Scientist: This site on GrpE from Bifidobacterium poses a chemical problem: how to cover a long hydrophobic surface on two helices while suiting the charged side chains along its edges.

The target sequence is: MSEFNKDDYLNDMEDAESLKNDPASAGSAAASSSEAPADKGDKTAADASKGADAADAKAGSADAKADDADELTPLGKAKKEAADYLEALQRERAEFINFRNRSAKEKDVFRQHGIIDVLTALLPALDDIDRIREHSEMDDSFKAVAAKIDKAFEKFGVEKFGEKGEDFDPTKHDAILHKPDPDAEKETVDTVVEAGYRIGDRVIRAARVVVASPQN

The starting design, a 71-residue minibinder, is: QSFLQLFRRILNAFREFYRYIRRMRRRAARDDDDDDYEEWEEMEEIFEELLEELEQMDEILERREERRRRR

The two are predicted to dock like this:
Amino acid sequence: MSEFNKDDYLNDMEDAESLKNDPASAGSAAASSSEAPADKGDKTAADASKGADAADAKAGSADAKADDADELTPLGKAKKEAADYLEALQRERAEFINFRNRSAKEKDVFRQHGIIDVLTALLPALDDIDRIREHSEMDDSFKAVAAKIDKAFEKFGVEKFGEKGEDFDPTKHDAILHKPDPDAEKETVDTVVEAGYRIGDRVIRAARVVVASPQN
Amino acid sequence: QSFLQLFRRILNAFREFYRYIRRMRRRAARDDDDDDYEEWEEMEEIFEELLEELEQMDEILERREERRRRR
Repeated sequence: MSEFNKDDYLNDMEDAESLKNDPASAGSAAASSSEAPADKGDKTAADASKGADAADAKAGSADAKADDADELTPLGKAKKEAADYLEALQRERAEFINFRNRSAKEKDVFRQHGIIDVLTALLPALDDIDRIREHSEMDDSFKAVAAKIDKAFEKFGVEKFGEKGEDFDPTKHDAILHKPDPDAEKETVDTVVEAGYRIGDRVIRAARVVVASPQN
Repeated sequence: QSFLQLFRRILNAFREFYRYIRRMRRRAARDDDDDDYEEWEEMEEIFEELLEELEQMDEILERREERRRRR
């Protein structure tokens, strides 16, 4: 009766679970079912003064309870086994969902690292574009292409920062000099030596700046 | 350092980046990763247009240099 191969059963459920979870997007709904066993444990803790006694007695001898009620009939035993298998399957589904979610997140991190490596290699070229922009000899057609280049990187999640007038932020800016400014109310970027770049929350290169500091 | 030298360094860097994008798109196709493929394909299209514009500018700059030498 309990001779069913668990591995065959789980393999079938894995295929169905993958299909169902992909369109749902709300894997958090499956996570709430794992909370239900914990919540049931708490409610069983209210029953636990009662259930704990039964569990202790069962640890002593199973034969002493062999003749109990309908719960020990062939049907009652089959129902208990089914409930135990369902709980085991739900635990495996929760573990599989967590693994799938972690695997998807790791794939995104690997992709981001590839883009970071290439962006890092392109930083000198981006700095060269900035140098051309600062000279009055820059053609209008090159200005248009430079703007398109900036826009293209923004589409990939690259943020350029470190412009004059920004509030100084030590997580983004590397101050090479603090310039006292009696009119400043707070530290702000006065001069940009090198632009900073980030992708999402990851700073690729801090901006190198001169900071205007309050004189107090 | 002349504007032409600086421009050609930028152009060469973007040629390398474009080749990298194409390699990544082909890898995504081999791995049957549709989401990754679409992202690299979009990037490839944008940078192909950018590179075409940079190549046209290179041709213009070459003609200007050639006319200067003929004087």

Colleague: Its two helices lay nonpolar side chains along that surface, with salt bridges at the rim. The structures and every effect on binding come from computation, not experiment. Each variant makes replacements in the best binder so far, the template.

Scientist: Is binding gained or reduced with arginine in place of Asn12 and methionine in place of Arg27?

Colleague: Gained, by prediction, so this becomes the template. Neither first-helix position holds a steady target contact before or after. The binder shifts and its Asp33 loses a salt bridge to target Lys107, so the contacts don't explain the gain.

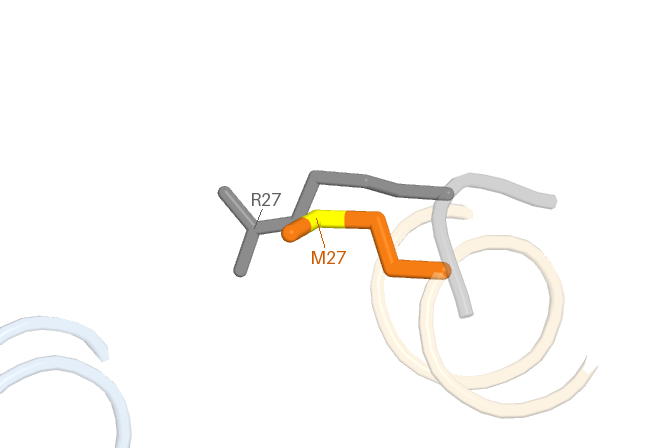
Methionine in place of Arg27, with no target residue near enough to draw; close-ups show old side chains gray, new ones orange and target residues blue. Throughout, dashed lines are the polar contacts of just the one model drawn; the discussion ignores those that don't recur across predictions.

Scientist: What happens with arginine in place of Leu6, glutamate in place of Asp35 and glutamine in place of Met57?

Colleague: Predicted binding goes up, and all three carry forward. Arg6 keeps leucine's packing and adds a salt bridge to target Asp128, despite the target's like-charged Arg131 nearby. On the second helix, Gln57 hydrogen-bonds to target Ser141, while position 35 stays uninvolved. Either new polar pairing could contribute.

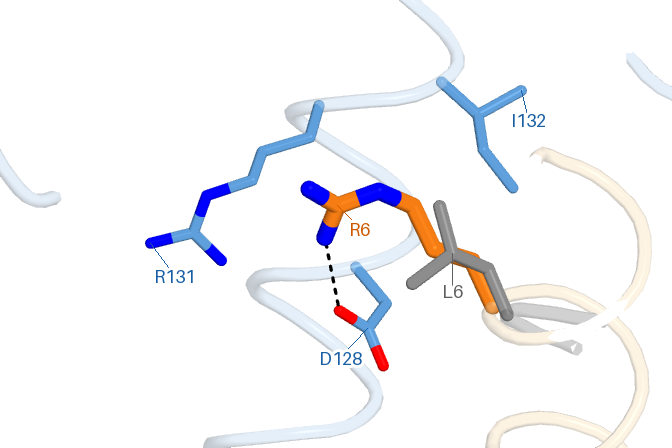
Arginine in place of Leu6, beside target Asp128, Arg131 and Ile132.

Scientist: Compared with the template, does binding improve with leucine in place of Phe3 and tryptophan in place of Tyr20?

Colleague: Yes, modelled binding improves, and both join the template. Leu3 touches target Met138 as well as Ile132. Trp20 gives up tyrosine's hydrogen bond to the target's Ile115 backbone but still covers Ile115 and Val118. The binder's Leu54 and Leu61 also gain packing, and its Asp33 bridge returns, so the benefit may be distributed.

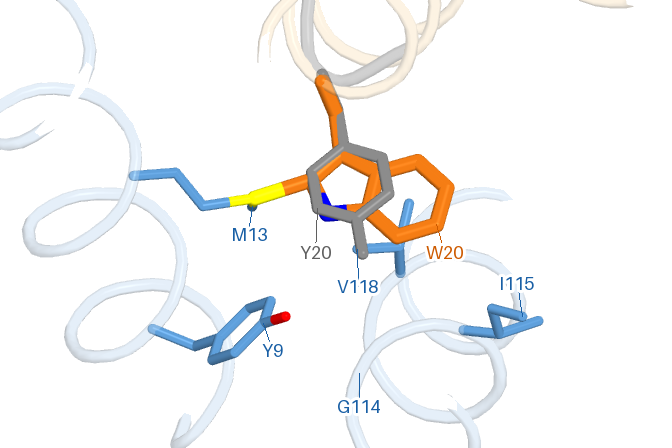
Tryptophan in place of Tyr20, near target Gly114, Ile115 and Val118.

Scientist: Can a variant with leucine in place of Phe17, lysine in place of Arg23 and glutamine in place of Glu42 out-bind the template?

Colleague: No, it is predicted to fall far short. Leu17 keeps target Leu122 and Phe153 but misses Val118 and Leu119, which the larger ring reaches. Neutral Gln42 loses the salt bridge to target Lys155, and position 23 has no steady partner. Either loss could matter.

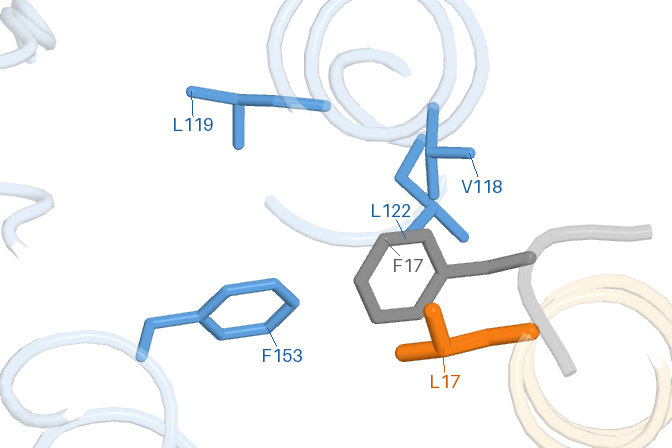
Leucine in place of Phe17, with target Val118, Leu119, Leu122 and Phe153.

Scientist: Is binding gained or reduced with glutamine in place of Glu16 and threonine in place of Leu54?

Colleague: Greatly reduced, in the prediction. Leu54 rests against target Val145 and Ile149, whereas the shorter, polar threonine only grazes Val145. Binder Phe14 also loses packing. Position 16 sits off the interface, so lost hydrophobic coverage seems the likelier cause.

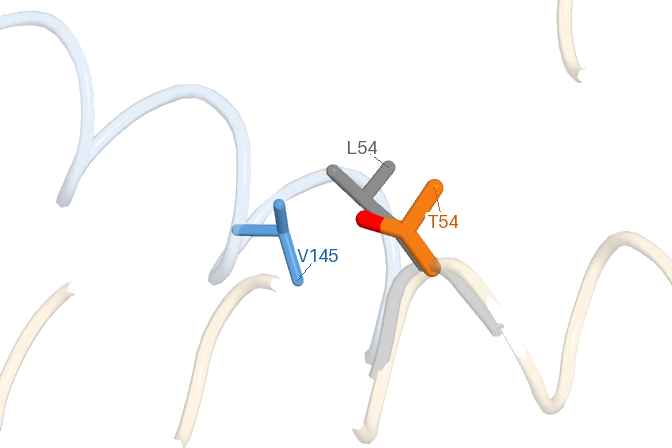
Threonine in place of Leu54, beside target Val145.

Scientist: What happens with methionine in place of Leu3 and histidine in place of Arg23?

Colleague: Computed binding stays put, and so does the template. Met3 keeps target Met138 but leaves Ile132, and position 23 remains unengaged. This end of the first helix seems to tolerate another flexible, nonpolar side chain.

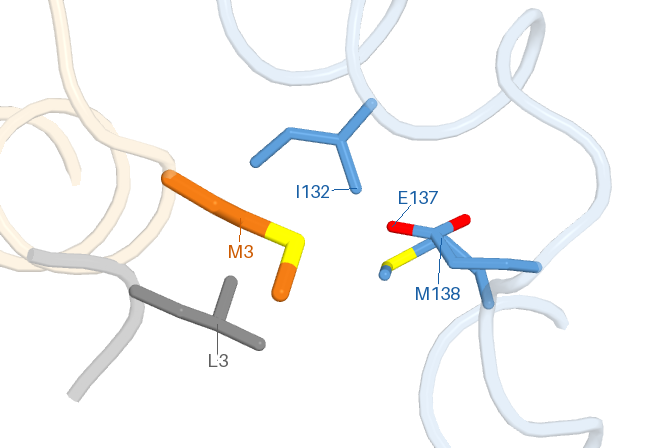
Methionine in place of Leu3, near target Ile132, Glu137 and Met138.

Scientist: Does binding improve on the template with isoleucine in place of Glu16, histidine in place of Asp31 and phenylalanine in place of Leu54?

Colleague: No, predicted binding declines sharply. Phe54 adds target Phe142 to leucine's partners, but the binder shifts, and its Gln57 loses packing against that same ring. Position 16 stays clear of the target and 31 only brushes it. The bulkier phenylalanine may be displacing its neighbours.

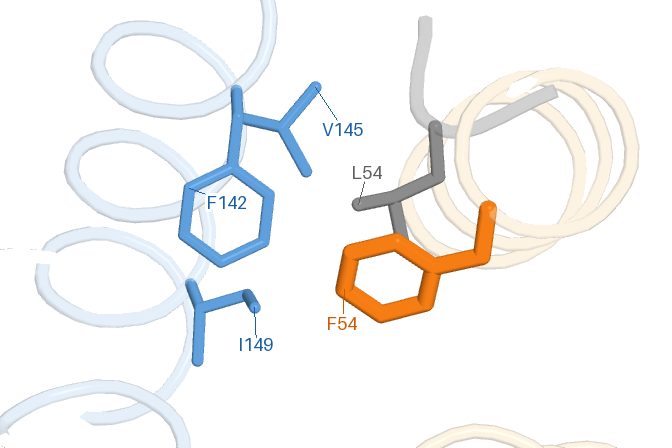
Phenylalanine in place of Leu54, with target Phe142, Val145 and Ile149.

Scientist: Can asparagine in place of Arg6, with phenylalanine in place of Ile10, beat the template?

Colleague: No, modelled binding falls far short. Asn6 trades the salt bridge with target Asp128 for a hydrogen bond. Phe10 leaves isoleucine's partners, target Asp128 and Ile129, for Leu122, Ala125 and Ile149. The binder moves and its Phe14 loses much of its packing, suggesting that the rings compete for space.

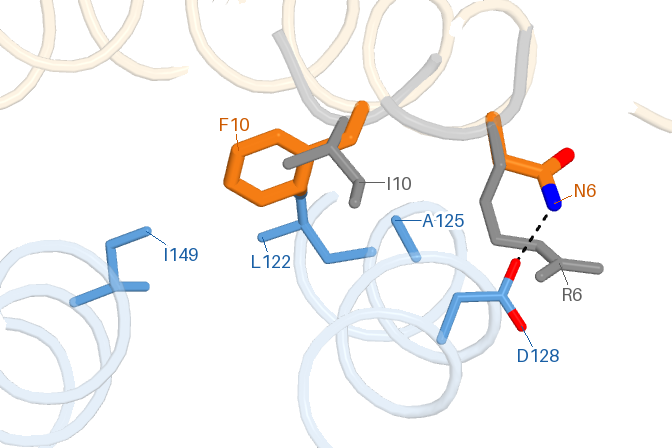
Phenylalanine in place of Ile10 and asparagine in place of Arg6, with target Leu122, Ala125, Asp128 and Ile149.

Scientist: Is binding gained or reduced with valine in place of Arg30 and tyrosine in place of Leu61?

Colleague: Neither; it's predicted to be about unchanged, so the template stands. Tyr61 gives up leucine's packing against target Met138 and skims Asp139 and Phe142, while position 30 has no steady contact. A new hydrogen bond from binder Gln57 to target Asp139 may compensate.

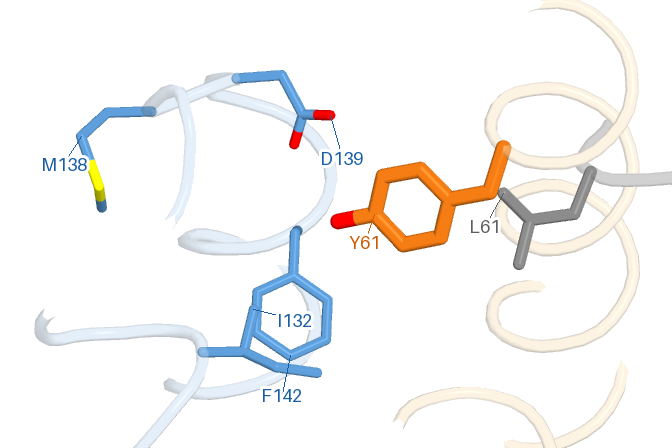
Tyrosine in place of Leu61, near target Met138, Asp139 and Phe142.

Scientist: What happens with tyrosine in place of Phe14 and glycine in place of Phe47?

Colleague: Expected binding drops steeply. Phe14 nestles among target Leu122, Leu126, Ile129, Ile149 and Phe153; tyrosine merely grazes Leu122, perhaps because burying its hydroxyl is costly. Glycine removes the ring covering target Ala152, Phe153 and Phe156, and may loosen the second helix. Their effects can't be separated here.

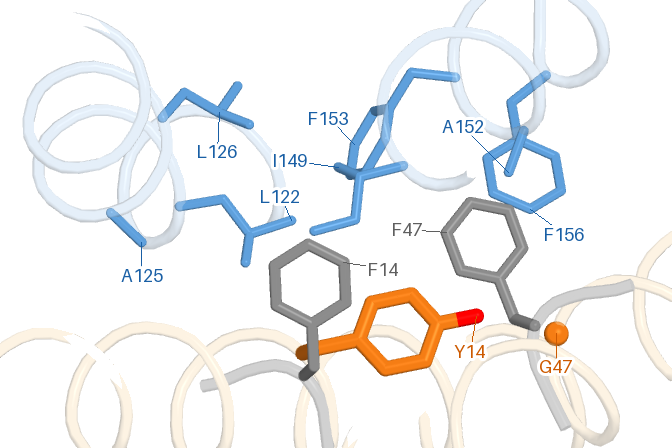
Tyrosine in place of Phe14 and glycine in place of Phe47, near target Leu122, Ile149, Phe153 and Phe156.

Scientist: Against the template, is binding improved with proline in place of Glu42 and isoleucine in place of Gln57?

Colleague: No, computed binding declines greatly. Pro42 loses the salt bridge to target Lys155 and, lacking a backbone amide hydrogen, may disturb its helix. Ile57 still touches target Phe142, but its side chain cannot hydrogen-bond to Ser141. Both replacements plausibly hurt.

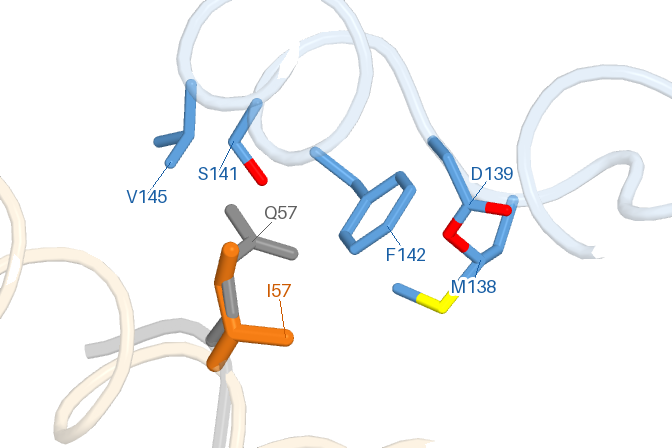
Isoleucine in place of Gln57, near target Ser141, Phe142 and Val145.

Scientist: Can leucine in place of Phe17, now with glutamate in place of Arg23, out-bind the template?

Colleague: No, it falls far short in the prediction. The binder shifts, and Leu17 retains only target Val118. Position 23 still makes no steady contact, and binder Glu42 is unchanged this time, which points toward the missing ring.

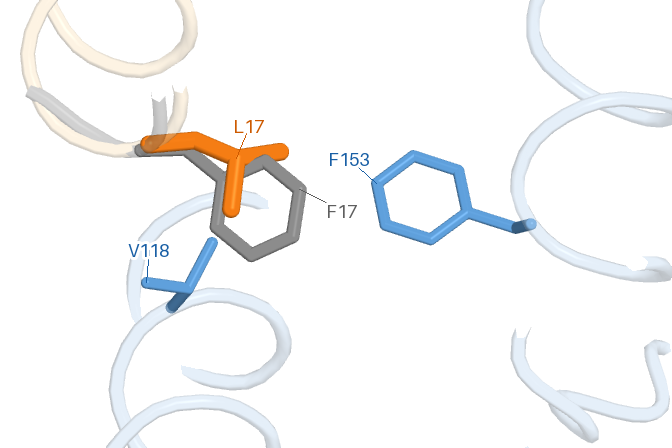
Leucine in place of Phe17, beside target Val118 and Phe153.

Scientist: Is binding gained or reduced with tyrosine in place of Ile10, glutamine in place of Arg26 and arginine in place of Asp31?

Colleague: Much reduced, as modelled. Tyr10 keeps isoleucine's partners and adds a hydrogen bond to target Asp128, but the binder shifts, its Arg9 loses the salt bridge there, and its Phe14 loses packing. Positions 26 and 31 have little or no contact. Again, a ring at position 10 may crowd its neighbours.

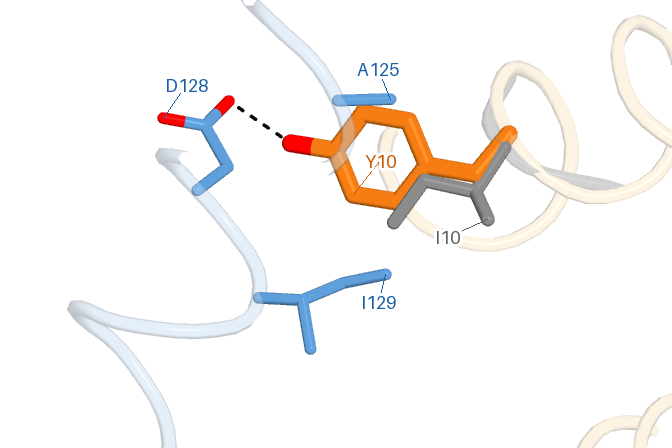
Tyrosine in place of Ile10, with target Ala125, Asp128 and Ile129.

Scientist: What happens with methionine in place of Trp20 and glutamine in place of Glu53?

Colleague: Predicted binding goes down. Met20 still covers target Ile115 and Val118 and adds Gly114, while Gln53 keeps target Val145 but loses the salt bridge to Lys148. The shifted binder newly reaches target Phe110, which apparently doesn't make up for losing the charge, the broad ring, or both.

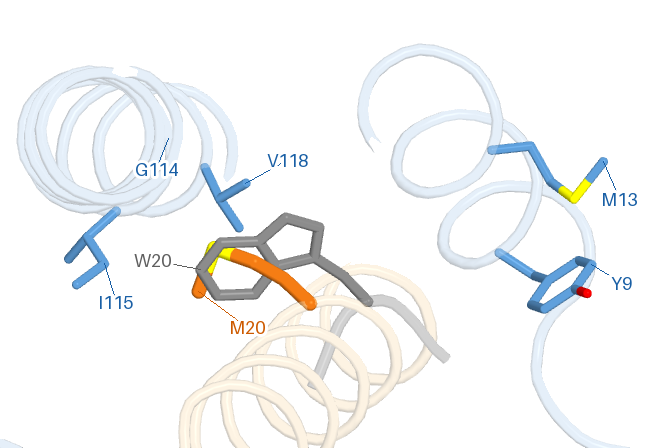
Methionine in place of Trp20, near target Gly114, Ile115 and Val118.

Scientist: Does methionine in place of Arg6, with glycine in place of Asp32, improve on the template?

Colleague: No, computed binding is on a par, and neither is kept. Met6 lies against target Asp128, Arg131 and Ile132 without a salt bridge, and loop position 32 stays out of contact. Packing and relief of repulsion from target Arg131 may offset the lost bridge.

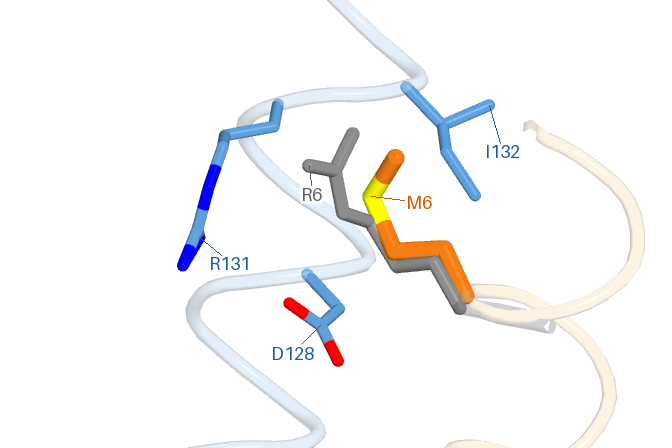
Methionine in place of Arg6, beside target Asp128, Arg131 and Ile132.

Scientist: Can arginine in place of Leu61, with tyrosine in place of Arg64, out-bind the template?

Colleague: No, the prediction is a tie, so the template stays. Tyr64 drops the salt bridge to target Asp139, and Arg61 takes it up instead of packing against target Met138. The charge can apparently come from either helical turn.

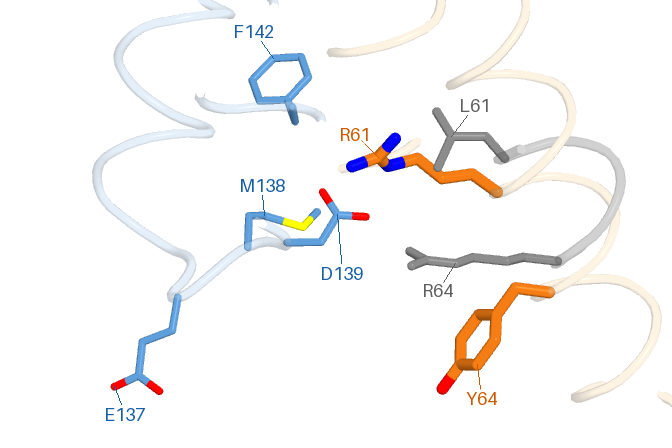
Arginine in place of Leu61 and tyrosine in place of Arg64, near target Met138 and Asp139.

Scientist: Is binding gained or reduced with tryptophan in place of Phe14 and tyrosine in place of Phe47?

Colleague: Heavily reduced, by prediction. Trp14 keeps target Ile149 and Phe153 but loses Leu122, Leu126 and Ile129. Tyr47 hydrogen-bonds to the target's Ala152 backbone yet leaves Phe153, and the binder shifts. Being aromatic seems insufficient without the matching size and polarity.

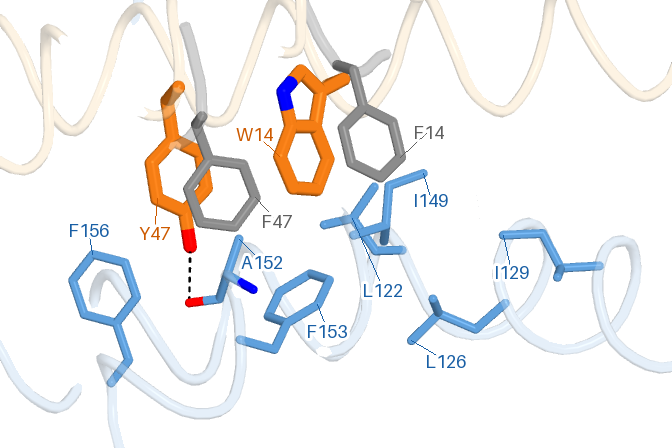
Tryptophan in place of Phe14 and tyrosine in place of Phe47, near target Leu122, Ile149, Ala152 and Phe153.

Scientist: What happens with leucine in place of Phe17 and valine in place of Ile46?

Colleague: Modelled binding goes far down. Leu17 loses target Leu119, and Val46 touches target Ala152 rather than Lys155. Leu17 never appears alone, but each variant carrying it fares badly and parts binder Phe14 from target Leu126, suggesting that Phe17 also supports its neighbour's fit.

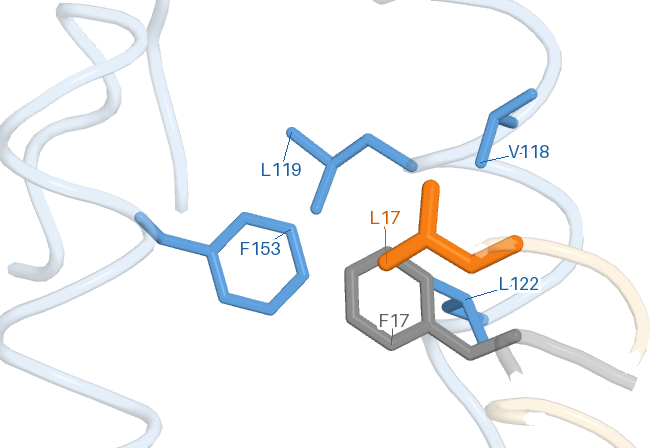
Leucine in place of Phe17, among target Val118, Leu119, Leu122 and Phe153.

Scientist: Which design is best overall?

Colleague: The template carrying Leu3, Arg6, Arg12, Trp20, Met27, Glu35 and Gln57. It is predicted to bind far better than the start, with a confidently modelled interface.

Its sequence is: QSLLQRFRRILRAFREFYRWIRRMRRMAARDDDDEDYEEWEEMEEIFEELLEELEQQDEILERREERRRRR

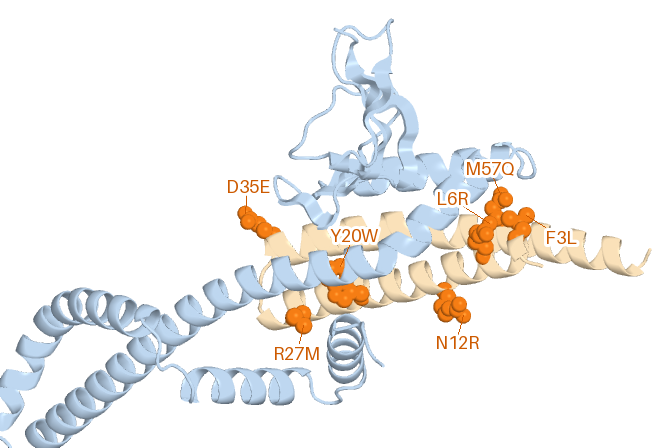
The final complex, with the target pale blue, the binder pale orange and side chains that differ from the start as orange spheres.

Scientist: So what does this target want from a binder?

Colleague: The predictions favor a closely fitted hydrophobic core: phenylalanines at binder positions 14, 17 and 47 around target Phe153, flanked by medium-sized aliphatic side chains at 10 and 54. Leucine at 3 and tryptophan at 20 are favored as a pair.

At the rim, they favor a hydrogen-bonding side chain at 57 for target Ser141, acids at 42 and 53 for target Lys155 and Lys148, and positive charge near target Asp128 and Asp139. Binder positions 3, 6, 61 and 64 allow some variation.

They disfavor shrinking, enlarging or hydroxylating the core rings, putting rings at 10 or 54, a small polar residue at 54, and glycine or proline on the second helix's contact face. Because the replacements come in groups, each single-position preference remains an inference.